The target was hemerythrin, with this sequence: MDAIELLRKDHQNVLAMLDRLETGPTAASGADNDVLDARKQLVTELVIAESQHEAIEEQFFWPMVRDSVPGGQELAAQATEQEAEAKKLLDALDKAAPTQPEFEQLLGRVIADGREHIEYEQTQVWPKVQQSVEADRLAQLGDKMAKAKQTAPTRPHPATPSSPAAQKTAGPLAAMLDKARDMLSGRRK

The starting minibinder had this sequence: SSEYLSPETKREIKELKELAKKGDFKAFEKKLFRLARKFKLKLFEKIAKFLLKVILKSKISKELKKILVGELAEIFEEVAGQKVKKEIEAAARQ

Modelled complex:
């Protein structure tokens, strides 16, 4: 599976979660606690998926785009800026209770911005990557990204800089913190 | 879950986060473990001791150490809040 195929699969998974979260009972519409807990669980899955996706992009995909795609520095700068803003929203959403009014406000922003970000990558970036980068390079990058995804952070860590150096050095430690937090809080159960 | 913590505990957690921001890791460790013992969080103590050692001995920048150590304070806040919530719920069933 090359890098684009891997990222496309991630995008399909994320978009499906955004679609499910866009509809359904909310606190404002009178949903009971077990329905709201299920909604929060789906938000947790979204945050995990987005965090892993963005981490492997920032460690591997965006550096490749900067180095190898004409206009790639501007394309990657815009994408990582969108991801930095998304990390702030995802972090706040992950911490919010589904009974609070700000939960739905944050979620609405995450859905809209997430769809916009996916559209940007798929229409403005990926065609240029496929035109500029040989299939063997994309396959090798996809292998590295798939391996790195297994140990990627499951939370956004918005305070950690998005630079490749910061992500490669602090990322494994952030992933250790995330695993400890999951164990101690039961988040993924 | 921090909503279940007293205003005094919330102030102590804010102080803990400020120690991380300053890079005063010795004072951070001391305060973190005093708070963890107060809430009888034995598993947290064991895991936090390991994580703090790994972060501080790593080759990352001091600025990144401050960020990651600050996240350990957030983990304490979440775990302590959940424990207080469970204690309140258990008392309500009696």

All structures here were computer models, and the effects on binding were predicted from them, not measured.

The first candidate put phenylalanine in place of the binder's Ile55 and aspartate in place of Glu78, and it ranked far worse than the start. Ile55 had rested against the target's Leu177, while Glu78 had formed a salt bridge with target Arg181 and touched Ser185. The mutant could not be placed reliably. A bulky ring or a shortened acid might have been responsible, but the two were not separated.

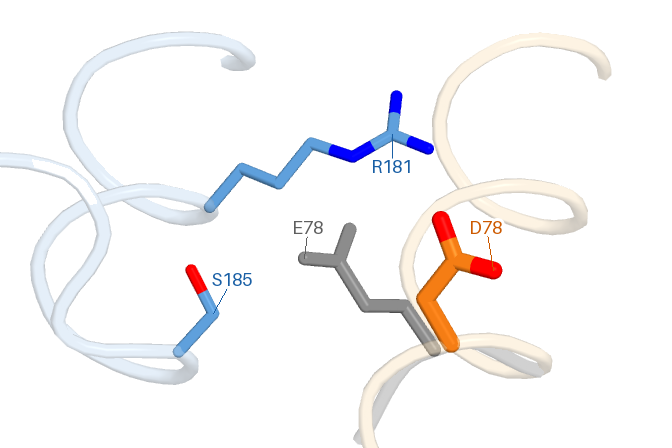
Aspartate (orange) in place of Glu78 (gray), laid onto the earlier design's pose, with target Arg181 and Ser185 in blue. The close-ups each come from a single predicted structure, whose polar contacts are dashed; the discussion ignores those that don't recur across predictions.

With tyrosine in place of both Leu51 and Leu64, predicted affinity was far lower. Leu51 had touched the target's Met176, and Leu64 its Ala166 and Ala170. No dependable binding arrangement emerged, perhaps because at least one of these nonpolar spots could not accommodate a large, hydroxyl-tipped ring.

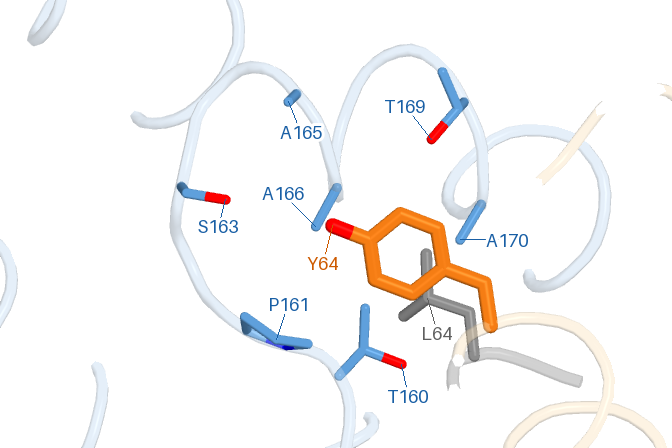
Tyrosine in place of Leu64, with target residues including Ala166, Thr169 and Ala170.

Alanine in place of Ile60 ranked about the same, so the start remained the running best. This binder loop residue nearly lost touch with the target's Thr169 and Leu173, and binder Leu68 left target Ala174. However, the binder's Ser58 now reached Leu173 and its Leu64 reached Thr169, which may have compensated.

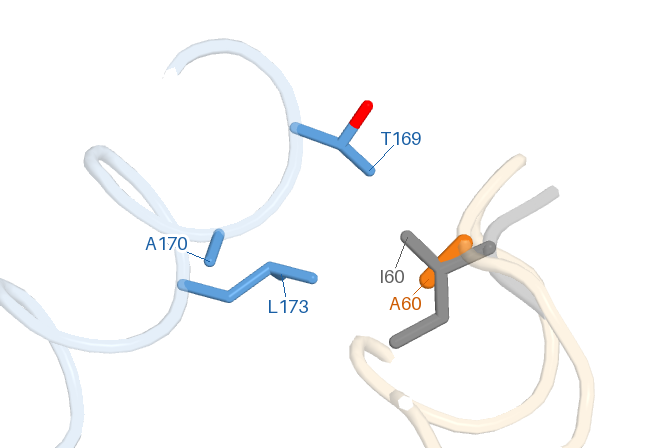
Alanine in place of Ile60, with target Thr169, Ala170 and Leu173.

Glycine in place of Glu71 made a far poorer predicted binder. The glutamate, in the binder's fourth helix, had leaned on and hydrogen-bonded to target His157, despite the like charge of target Asp178 nearby. The new complex was too uncertain to interpret, though glycine would remove that bond and could also loosen the helix.

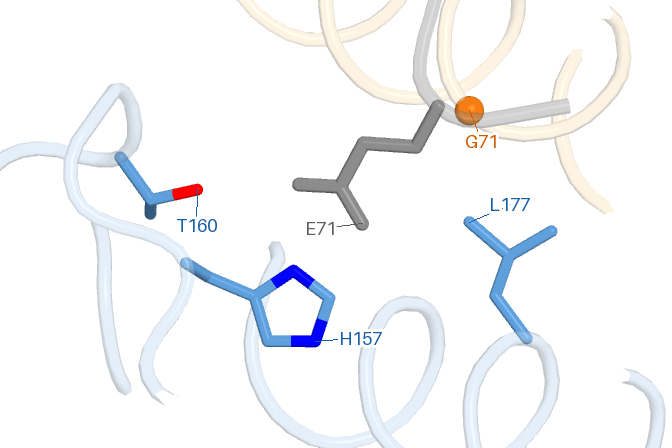
Glycine in place of Glu71, with target His157, Thr160 and Leu177.

The next candidate carried valine in place of Leu64 and isoleucine in place of Leu68, and it ranked worse. Valine lost the target's Ala166 and only grazed Ala170. Position 68 kept target Leu173 and Leu177 but traded Ala174 for Ala170, while binder Ile55 lost Leu177. Both mutations preserved hydrophobicity, which suggested that reach and branching mattered too.

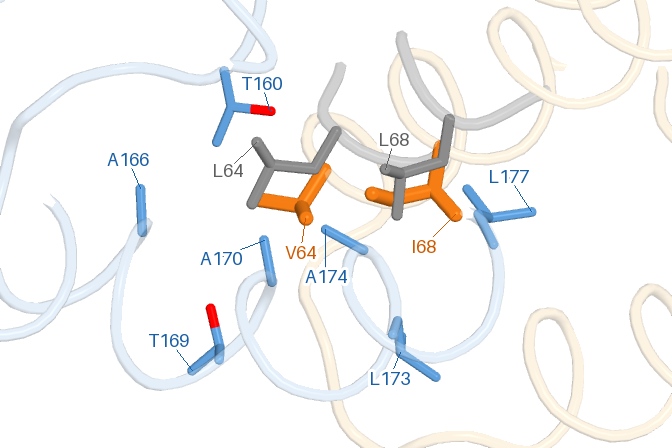
Valine in place of Leu64 and isoleucine in place of Leu68, with target residues including Ala166, Ala170 and Ala174.

Tryptophan in place of Leu64, on its own, gave far lower predicted affinity. Where leucine had fitted against the target's Ala166 and Ala170, there was now no convincing fit. Small alanines let a neighbouring helix approach closely, so there was probably little room for a double ring.

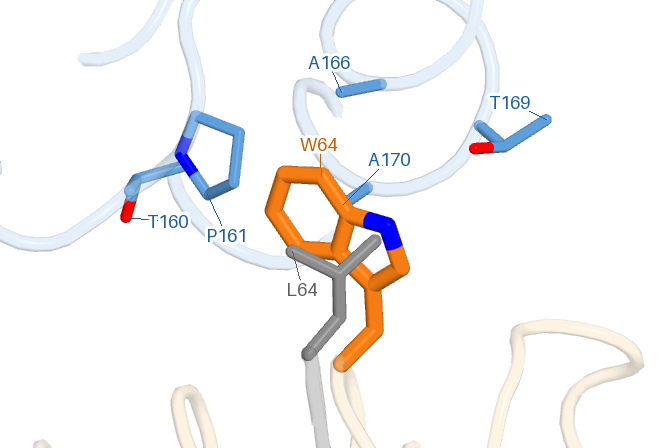
Tryptophan in place of Leu64, with target residues including Pro161, Ala166 and Ala170.

Lysine in place of Ile67, together with isoleucine in place of Glu71, ranked far worse. Ile67 had covered the target's Ala159, and Glu71 had bonded to its His157. The binder's position became uncertain. Either a charge at a nonpolar contact or the missing hydrogen bond could have explained it.

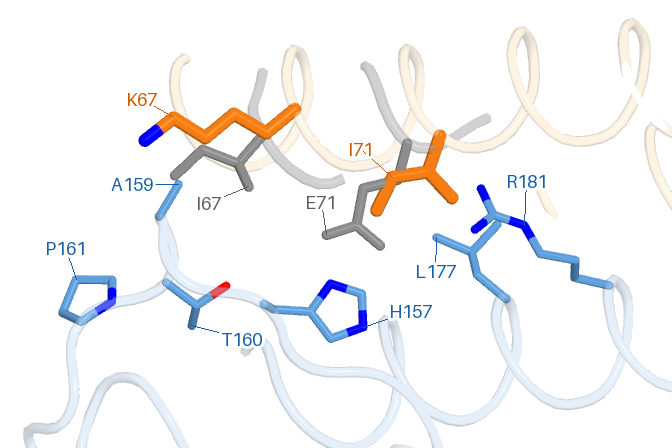
Lysine in place of Ile67 and isoleucine in place of Glu71, with target residues including His157 and Ala159.

Arginine in place of Leu43 produced a better predicted binder, which became the running best. This residue in the binder's third helix lay against target Leu184 both before and after. Arginine's long carbon stem can make such a contact while its charged tip stays in water, but the unchanged contact did not explain the gain.

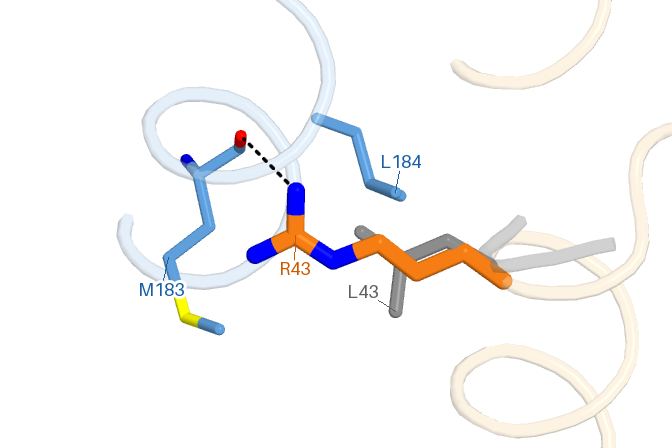
Arginine in place of Leu43, with target Met183 and Leu184.

On that background, lysine in place of Arg43 and threonine in place of Glu74 ranked far worse. Lysine still touched the target's Leu184, which binder Phe44 now also reached. Threonine, however, gave up Glu74's salt bridges to target Lys95 and Arg181. That loss seemed the likelier cause, although neither mutation was tested alone.

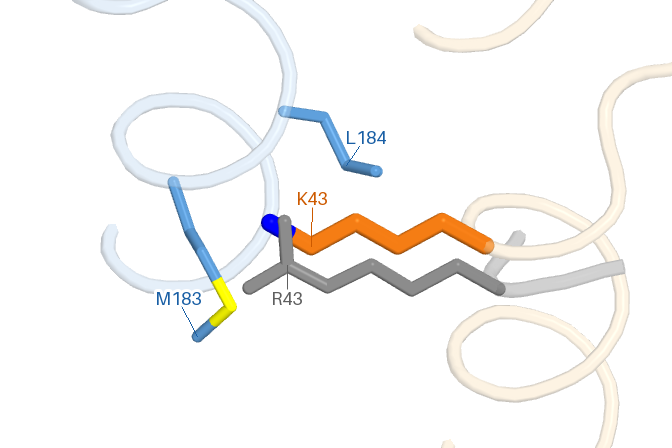
Lysine in place of Arg43, with target Met183 and Leu184.

Leucine in place of Gln82 left predicted affinity essentially unchanged and was not kept. In the running best, glutamine had hydrogen-bonded to the backbone of target Ser185. Leucine stayed in contact without that bond, suggesting that the bond added little.

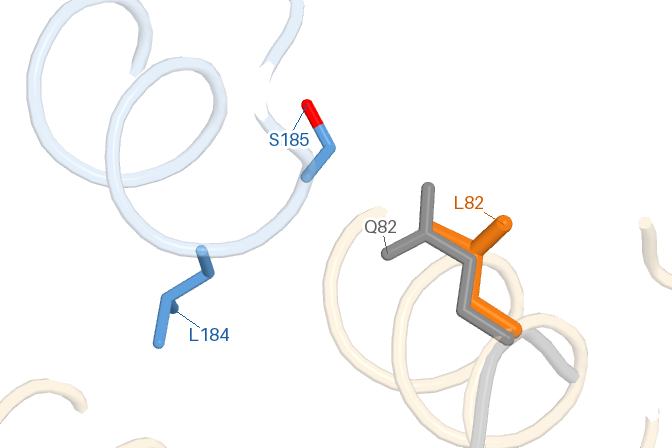
Leucine in place of Gln82, with target Leu184 and Ser185.

A candidate with alanine in place of Glu78 ranked about level with the running best and was set aside. It lost the salt bridge to target Arg181 and the hydrogen bond to Ser185. Elsewhere, binder Phe44 gained target Leu184, and binder Val54 lost target Met176. For all its polar contacts, Glu78 appeared dispensable.

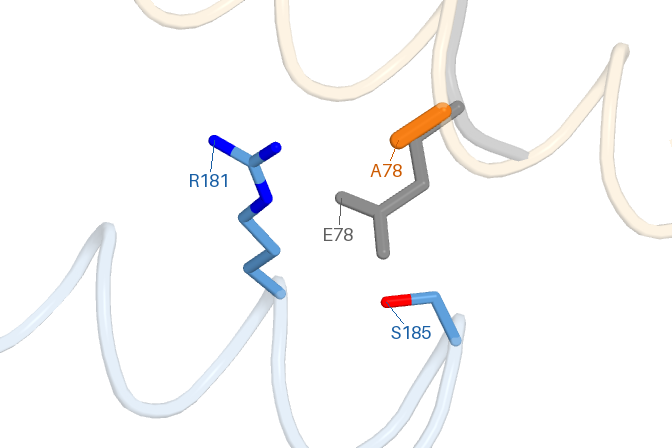
Alanine in place of Glu78, with target Arg181 and Ser185.

Isoleucine in place of Phe44 made a comparable predicted binder, and phenylalanine stayed. In the running best the ring had only brushed the target's Leu184, whereas isoleucine settled against it. Closer hydrophobic contact here brought no evident advantage.

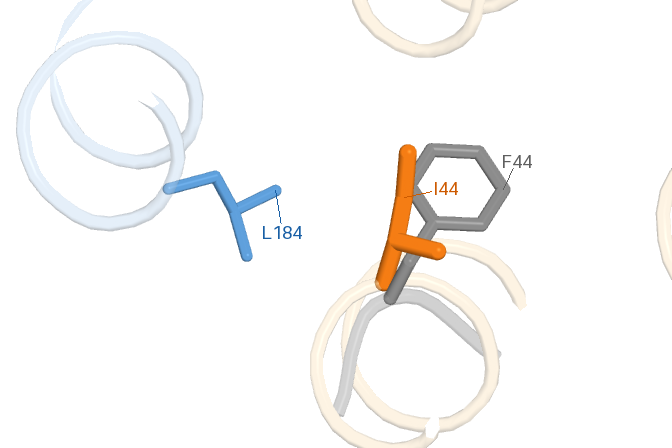
Isoleucine in place of Phe44, with target Leu184.

With valine in place of Leu32 and glutamate in place of Lys85, predicted affinity was higher, and both joined Arg43 in the running best. Neither position, in the binder's second and fourth helices respectively, touched the target consistently before or after. Binder Phe44 took over from Arg43 against target Leu184. The effect may have been indirect; the contacts did not explain it, and neither mutation could be credited alone.

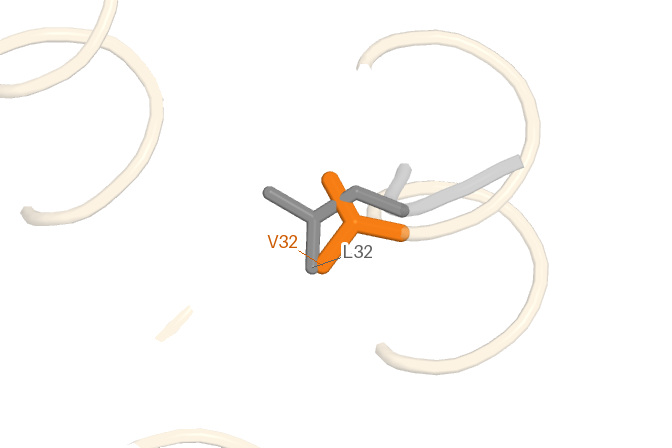
Valine in place of Leu32, with no target residue near enough to draw.

Glutamate in place of Ile67 and aspartate in place of Ile75 gave a far poorer predicted binder. Ile67 had met the target's Ala159, and Ile75 its Leu177 and Arg181. No trustworthy complex was obtained. Burying acids on these largely nonpolar surfaces would probably be costly, even with an arginine nearby.

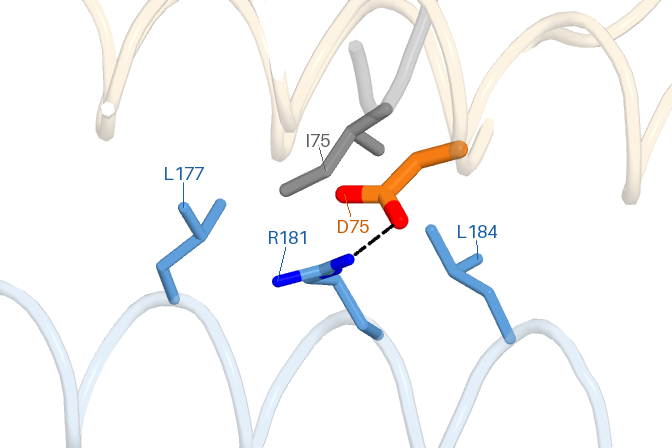
Aspartate in place of Ile75, with target Leu177, Arg181 and Leu184.

Arginine in place of Leu68 ranked worse. It retained leucine's contacts with the target's Leu173, Ala174 and Leu177, and added hydrogen bonds to target Thr160 and the backbone of Ala170. Those bonds presumably did not repay the cost of pulling a charge out of water into a hydrophobic patch.

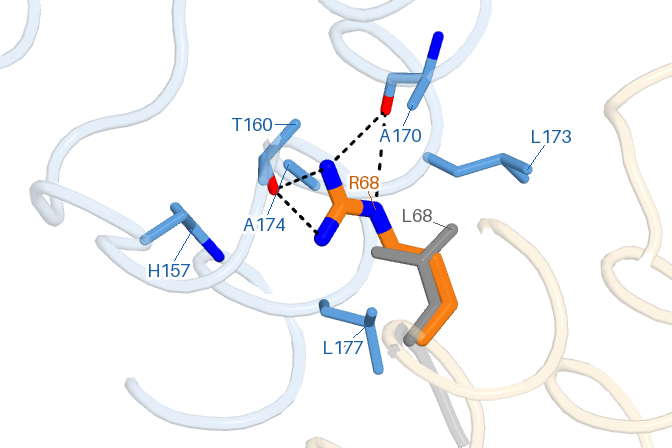
Arginine in place of Leu68, with target residues including Thr160, Ala170, Leu173 and Leu177.

Predicted affinity held about steady with aspartate in place of Glu74, which was not carried forward. The shorter acid lost the salt bridges to target Lys95 and Arg181, scarcely reaching the latter. This weakened the idea that broken bridges explained the threonine candidate. Perhaps a nearby negative charge sufficed, or the accompanying lysine at binder position 43 had mattered.

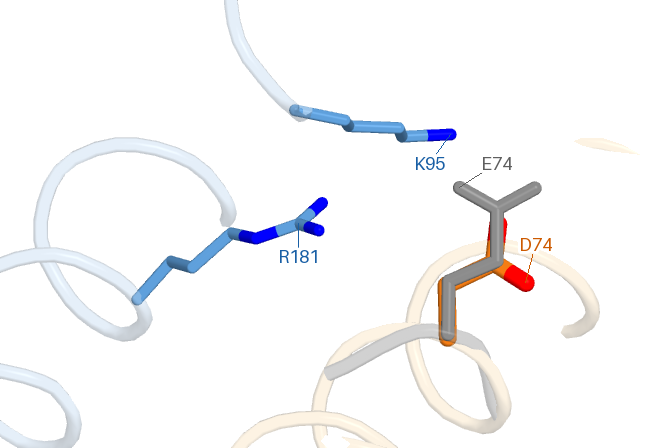
Aspartate in place of Glu74, with target Lys95 and Arg181.

Arginine in place of Ile60 ranked far worse. It still touched the target's Thr169 and Leu173 and gained a hydrogen bond to the Thr169 backbone, but binder Leu64 lost target Ala166. Since alanine had been tolerated here, added bulk or charge was the plausible problem.

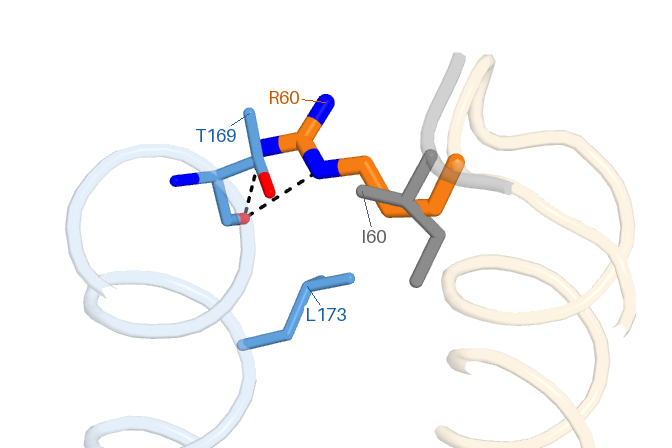
Arginine in place of Ile60, with target Thr169 and Leu173.

Tyrosine in place of Phe50 ranked much the same, leaving the running best as it was. Both rings lay against the target's Met176, whose flexible, sulfur-containing side chain suits aromatic partners. The extra hydroxyl apparently made little difference.

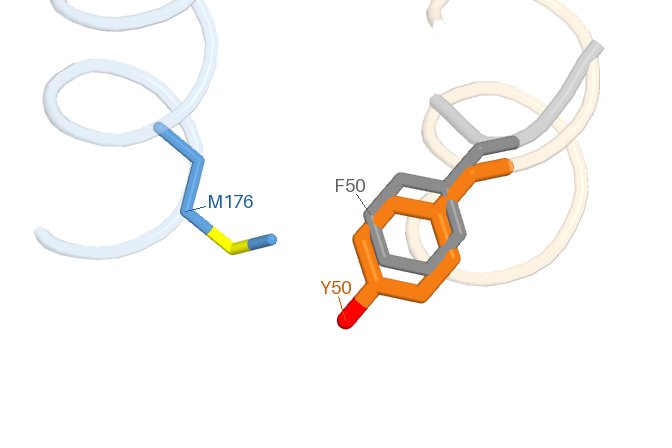
Tyrosine in place of Phe50, with target Met176.

The overall best design carried arginine in place of Leu43, valine in place of Leu32 and glutamate in place of Lys85. It ranked far better than the start, with a confidently predicted interface in which Arg43 hydrogen-bonded to the backbone of target Met183.

Its sequence was: SSEYLSPETKREIKELKELAKKGDFKAFEKKVFRLARKFKLKRFEKIAKFLLKVILKSKISKELKKILVGELAEIFEEVAGQKVEKEIEAAARQ

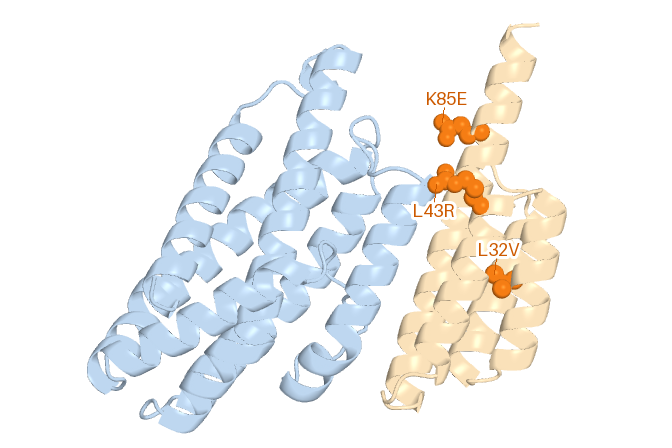
The whole final complex, with the target pale blue, the binder pale orange and the side chains that differ from the start as orange spheres.

For this target, the predictions favored a hydrophobic binder face along the helical stretch from Ala166 to Leu184. Binder Leu64 and Leu68 met the target's alanines and leucines, and every candidate that replaced either ranked worse or far worse. Binder Ile55 and Ile75 covered target Leu177, and binder Ile67 covered target Ala159, though these were changed only in paired mutations. The binder's Phe50, Leu51 and Val54 gathered around target Met176, and its Phe44, Ile47 and Val79 around target Leu184.

Among the binder's polar positions, the predictions favored glutamate at 71 facing target His157, arginine at 43, and possibly an acid at 74, while 78 and 82 tolerated nonpolar replacements. Away from the interface, they favored Val32 and Glu85 as a pair. They argued against large rings at 64, glycine at 71, and charges within the hydrophobic face, most clearly arginine at 60 or 68, even when it brought new hydrogen bonds.